Q: The target is a NIPSNAP family protein from Actinomycetes: MFYEIRRENGFPGKGDDLARSMADQVIPVHEANGMTVLGSFRIPDEDAVVWIRRFTSVAEKVEILEAVHESAEWQGIEEAVAGVVKNSETTRLEALPGSALQ

The starting binder is a nanobody: QVQLQESGGGLVQAGESLRLSCAASGGTLSIFAMGWFRQAPGKEREFVASIFWRSGRTYAMDFVKGRFTISRDNSKNTLYLQMNSLKPEDTAVYYCAAIEDGLYFWRVEGVNYWGQGTQVTVSS

Co-folded model of the target and the binder:
Amino acid sequence: MFYEIRRENGFPGKGDDLARSMADQVIPVHEANGMTVLGSFRIPDEDAVVWIRRFTSVAEKVEILEAVHESAEWQGIEEAVAGVVKNSETTRLEALPGSALQ
Amino acid sequence: QVQLQESGGGLVQAGESLRLSCAASGGTLSIFAMGWFRQAPGKEREFVASIFWRSGRTYAMDFVKGRFTISRDNSKNTLYLQMNSLKPEDTAVYYCAAIEDGLYFWRVEGVNYWGQGTQVTVSS
Repeated sequence: MFYEIRRENGFPGKGDDLARSMADQVIPVHEANGMTVLGSFRIPDEDAVVWIRRFTSVAEKVEILEAVHESAEWQGIEEAVAGVVKNSETTRLEALPGSALQ
Repeated sequence: QVQLQESGGGLVQAGESLRLSCAASGGTLSIFAMGWFRQAPGKEREFVASIFWRSGRTYAMDFVKGRFTISRDNSKNTLYLQMNSLKPEDTAVYYCAAIEDGLYFWRVEGVNYWGQGTQVTVSS
């Protein structure tokens, strides 16, 4: 089991559109395909959104991401998402002893 | 770290075929998709085709449909691009790409790992 913190960096001035797209479309499509999303956050002074994901294994992550990208829902929004997300950064995390997230 | 090594490029005449290979090594279990991009002189790197590593489902740009076929051999961790009916316009450096967690993979920003590239030159 591991966690990821993922930052989606938006194009300049697209922070509100990015946050809306993440909350209303991107994250729901990932959850519908089996992803556990623990939280998502707008960074107030940047065009960026951070979301926290949990996986039981690397194999589960690969299966979920493939299912997302093959889904009709994702294919229908993919071009619009590319218009607000410039790039992304992902950091793999493991829970510390005593963390509320285990 | 995933490492990618392309091979199979070269000089050919228009109408001929080439098969590119890309050997993947390292932490390849994290890869859900692989693909090919190309970059012609003075142009930006552009998406050619991709394949989902587990299912084998493929995507390709219209300009290569019917001429190029992407495939993989999971037992060898190897990606292929069969290029038929080559044209001078196909002259480019071809890059193998691996996608671990990109939201979209038809753009360079969605790629996590790149190979060093292999030159394909098609003479008229």

Where do they meet?

A: Numbering each chain sequentially, the binder's CDR1 and CDR2 lie along the target's acidic helical stretch from V62 to E70. CDR3 reaches the target's W74, A82 and V85, and strand residues including R6. All structures and outcomes here are model predictions, untested by experiment.

Q: The starting binder is our first template, the design to beat. What do L29W, R54K and L103Y do?

A: Predicted binding is much weaker. The binder's K54 pairs with target E63, and W29 rests on target V58. In CDR3, Y103 keeps leucine's contacts and reaches target E8, but the binder loses its D101 salt bridge to target R6 and its G102 hydrogen bond to target H69. The larger ring may displace the loop.

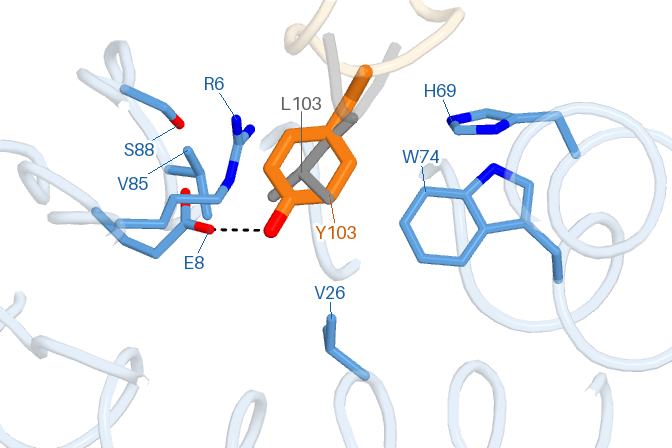
L103Y near target R6, E8, W74 and V85, with the old side chain gray, the new orange and the target blue. Each close-up shows one of several predicted models, with close polar atoms joined by dashes; the description keeps to bonds found in a majority of the models.

Q: What about F105Y with R107D?

A: This ranks far lower. Position 105 leaves target H69, and aspartate loses arginine's hydrogen bond to the backbone of target A82. The binder's L103 and Y104 also lose contacts with target V85, suggesting that CDR3 shifts.

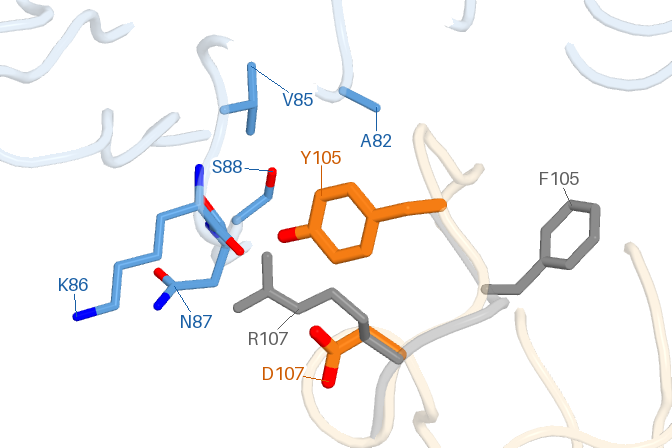
F105Y and R107D near target A82, V85 and K86, with the old binder laid onto the new pose.

Q: And S55R, R57N and L103F?

A: They are expected to hurt badly. The binder's R55 forms salt bridges with target E66 and E70, replacing serine's hydrogen bonds, while N57 only grazes E70. F103 reaches further, to target M22 and V26. Added contacts evidently need not mean a better fit.

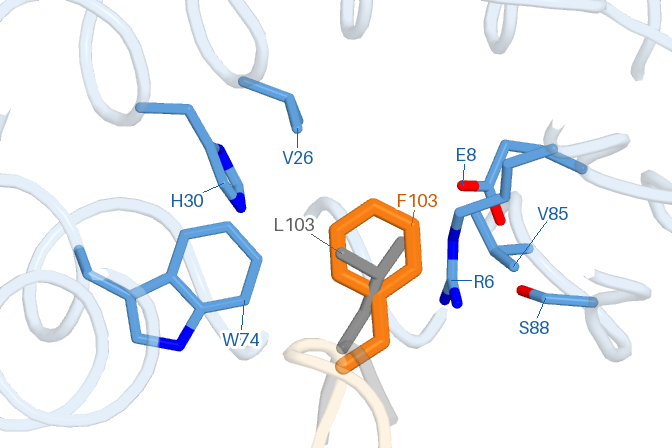
L103F near target E8, V26, W74 and V85.

Q: How do L29F and F105L fare?

A: The ranking is essentially unchanged, so the template stays. Position 29 remains peripheral. L105 still sits against target H69 and adds a backbone hydrogen bond to target E78, so a ring seems unnecessary there.

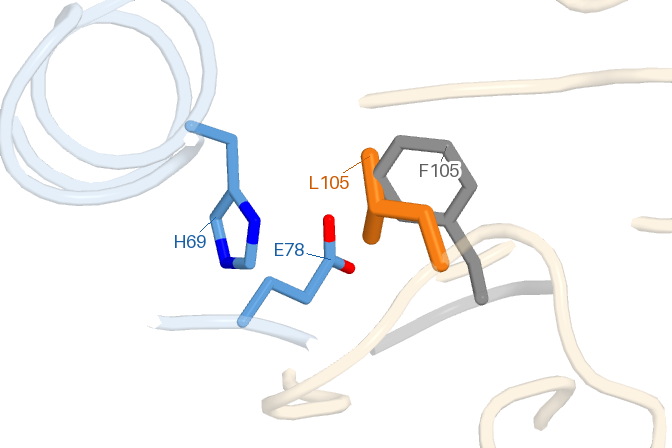
F105L beside target H69 and E78.

Q: What happens with S30E, F52L and Y104W?

A: The variant ranks lower. E30 gains a salt bridge to target R92, but L52 keeps only target E70, losing E66 and H69. W104 covers target V81, A82 and V85 without tyrosine's hydrogen bonds to the target backbone. Any of these could be responsible.

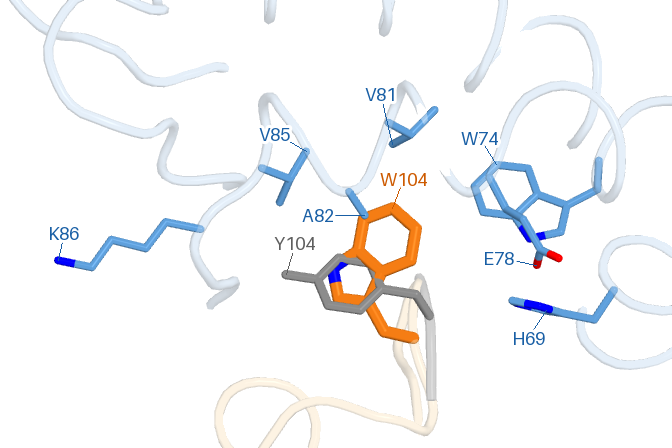
Y104W near target V81, A82, V85 and K86.

Q: And L29Y with Y59W?

A: Predicted binding is weaker. Y29 settles against target V58, but W59, lacking tyrosine's hydroxyl, loses the hydrogen bond to target Q75 and finds no stable replacement. The binder's R54 also leaves target V62.

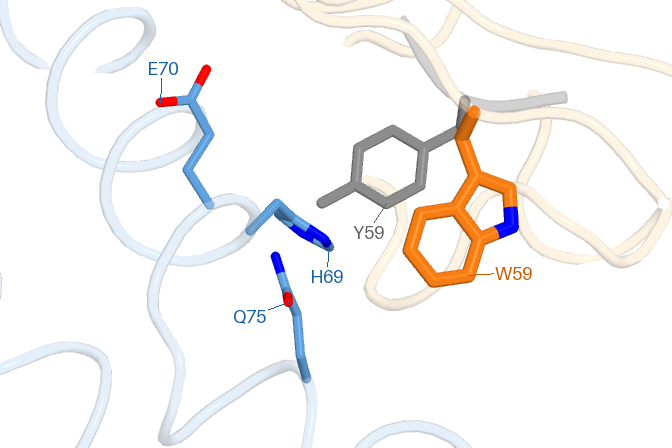
Y59W near target H69, E70 and Q75.

Q: What do R57G, W106Y and R107L do?

A: By the model, this design is much less likely to bind. G57 hardly reaches target E70. Where tryptophan spanned target E78, E79 and A82, Y106 meets only E78. L107 has no polar side chain to replace arginine's bond to the A82 backbone.

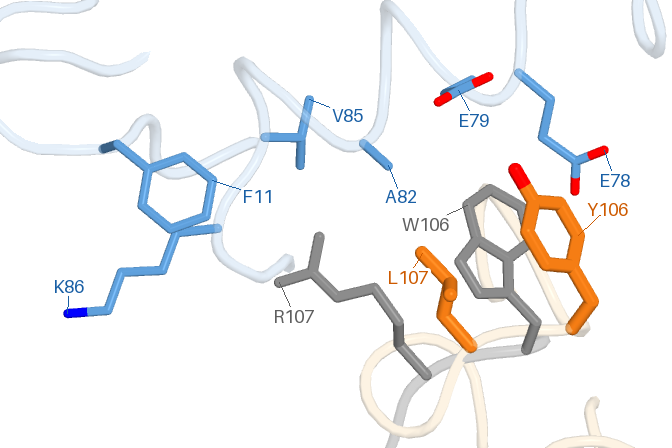
W106Y and R107L near target E78, E79 and A82.

Q: What about Y59R, D101R and Y104I?

A: They rank about level with the template, which stays. R101 gives up aspartate's salt bridges to target R6 and K61, keeping the backbone bond to R6. R59 gains a salt bridge to target E78, and I104 lies on target V81 and A82. Gains may offset losses.

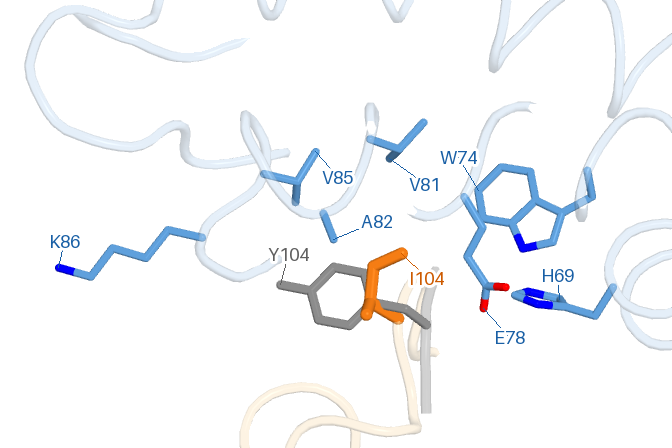
Y104I near target V81, A82 and V85.

Q: And Y59W, D101H and R107Q?

A: Predicted binding is far weaker. The mutations replace side chains that bonded to target Q75, R6, K61 and A82, but no reliable pose emerges, so there are no new contacts to explain the result.

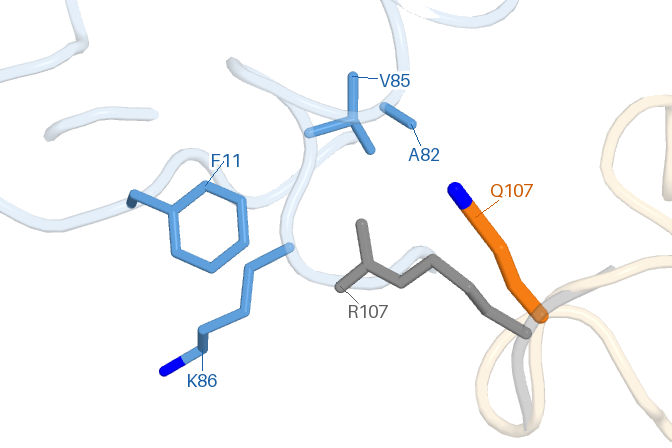
R107Q near target A82, V85 and K86, with the variant laid onto the earlier design's pose.

Q: How does G102T with L103H fare?

A: It ranks much lower. T102 touches target L65 and H69 but lacks glycine's backbone bond to H69. H103 leaves target W74 and V85, plausibly because that greasy patch suits a polar ring poorly.

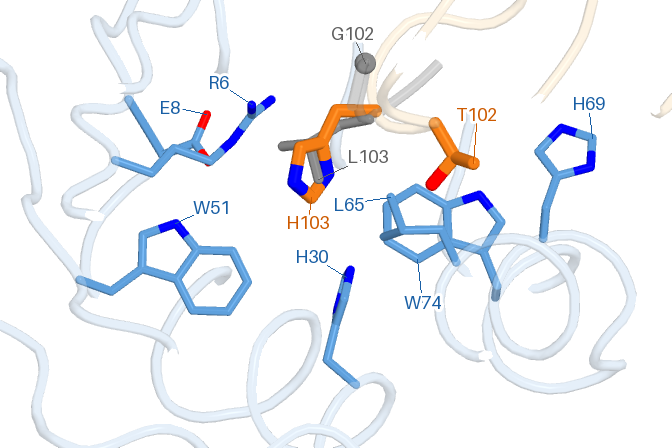
G102T and L103H near target R6, L65, H69 and W74.

Q: What about S30R and G102R?

A: The pair is expected to hurt. R30 makes contact with target V58. R102 keeps the backbone bond to target H69 but brings positive charge close to target R6, a possible source of repulsion.

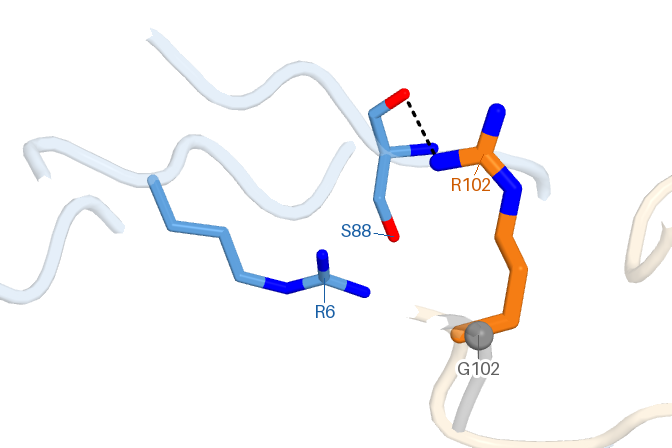
G102R near target R6 and S88.

Q: And S30R, I31N and W106M?

A: The model finds binding far less likely and cannot place the binder with confidence. Positions 30 and 31 were marginal, so losing tryptophan's broad face against target E78, E79 and A82 is a reasonable but unproven suspect.

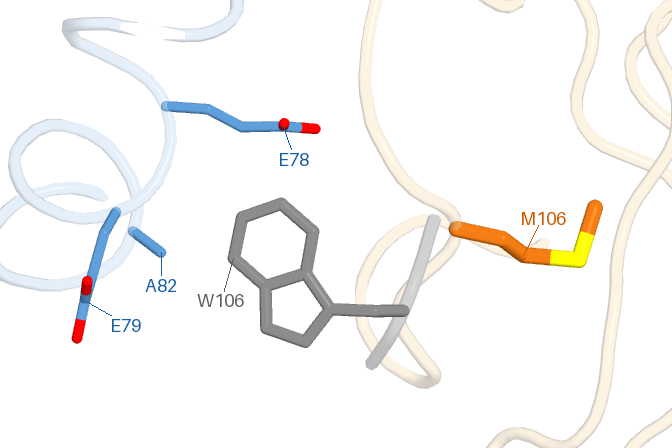
W106M near target E78, E79 and A82, with the variant laid onto the earlier design's pose.

Q: What do R57S and Y104F do?

A: Predicted binding is stronger, and this becomes the template. S57 hydrogen-bonds to target E70, which arginine merely leaned on. F104 loses tyrosine's hydrogen bonds but spreads over target W74, E78, V81, A82 and V85, a largely nonpolar surface that should suit it. Either mutation may be responsible. The binder's Y59 bond to target Q75 disappears, so it seems dispensable.

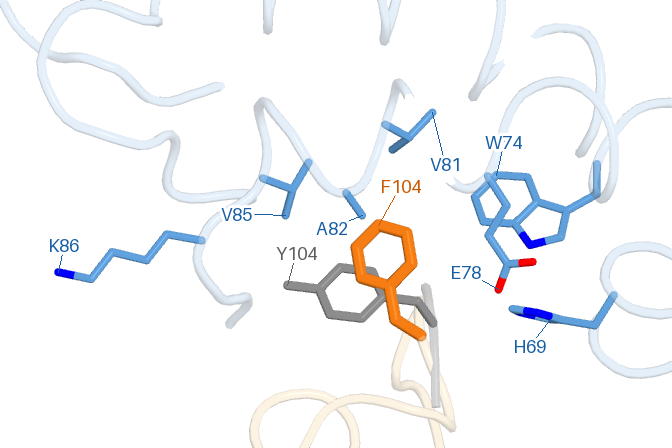
Y104F near target W74, E78, V81, A82 and V85.

Q: What about R54L and F105L?

A: They rank higher, and both are carried forward. In the template, R54 forms a salt bridge with target E63. L54 trades it for packing against target V62, E63 and E66, plus a backbone bond to E66. L105 only brushes target H69 and E78. Since F105L was part of a neutral round earlier, L54 is the likelier contributor.

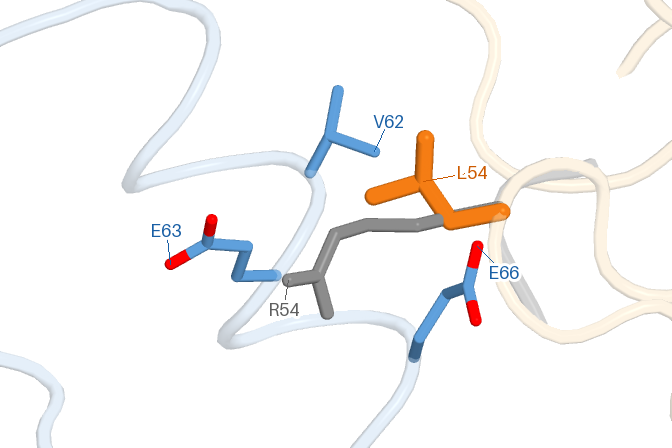
R54L beside target V62, E63 and E66.

Q: And L54S with G102N?

A: Predicted binding is much weaker. Both positions keep their backbone bonds, to target E66 and H69 respectively, but serine loses leucine's packing along the helix. The binder's D101 also loses its bond to target T90, perhaps because its bulkier neighbor alters the loop.

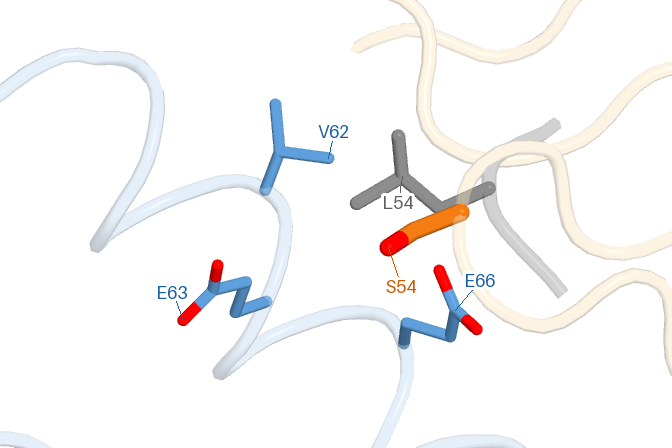
L54S beside target V62, E63 and E66.

Q: How do L29S, F32L and F52L fare?

A: They are expected to help, and all three enter the template. S29 stays peripheral. L32 keeps target L65, exchanging V62 and H69 for E66. L52 retains target E66, H69 and E70, and the binder's D101 gains a salt bridge to target K61. Smaller side chains may seat better here, though F52L also appeared in a lower-ranking combination, so context seems to matter.

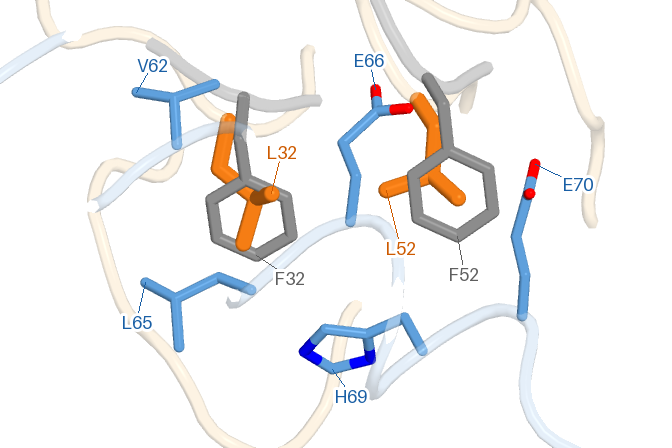
F32L and F52L near target L65, E66, H69 and E70.

Q: What about L103I and L105M?

A: The design ranks far lower, so the template stays. I103 keeps target W74 and V85 and adds V81, while M105 stays on target H69. However, the binder's D101 loses hydrogen bonds to target R6 and T90. Even these conservative swaps may disturb the loop.

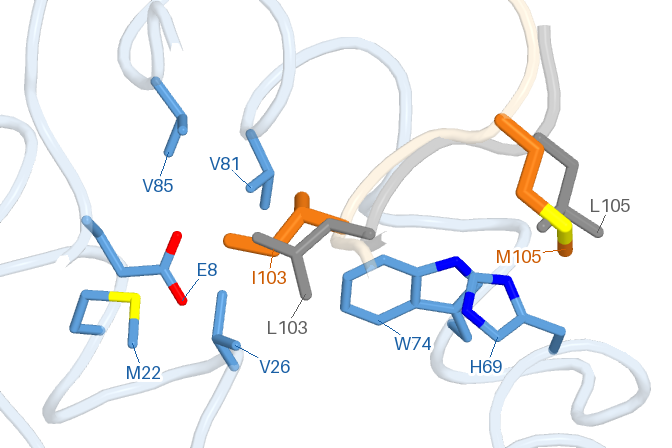
L103I and L105M near target H69, W74, V81 and V85.

Q: Which design is best overall?

A: The one carrying L29S, F32L, F52L, R54L, R57S, Y104F and F105L. It ranks far above the start, with a confidently predicted interface: QVQLQESGGGLVQAGESLRLSCAASGGTSSILAMGWFRQAPGKEREFVASILWLSGSTYAMDFVKGRFTISRDNSKNTLYLQMNSLKPEDTAVYYCAAIEDGLFLWRVEGVNYWGQGTQVTVSS

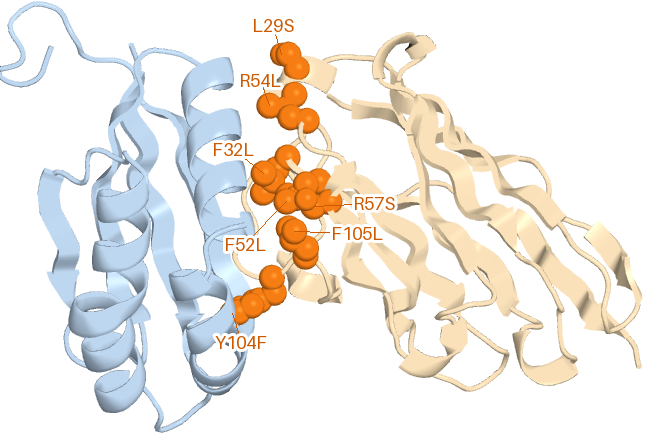
The final complex, with the target pale blue, the binder pale orange and the side chains that differ from the start as orange spheres.

Q: What does this target want from a binder?

A: Along the target's V62 to E70 stretch, the predictions favor leucines at binder positions 32, 52 and 54, with serines at 55 and 57 hydrogen-bonding to the glutamates. Adding positive charge there brings no evident benefit.

In CDR3, they favor L103 and F104 on the nonpolar patch around target V85, W106 against target E78 and A82, and R107 bonding to the target backbone. Leucine suffices at 105. The binder's D101 pairs with target R6 and K61, though one combination tolerates its replacement.

The predictions argue against enlarging the binder's G102 or replacing its L103, W106 or R107. Every variant doing so ranks lower, although each carries other mutations too.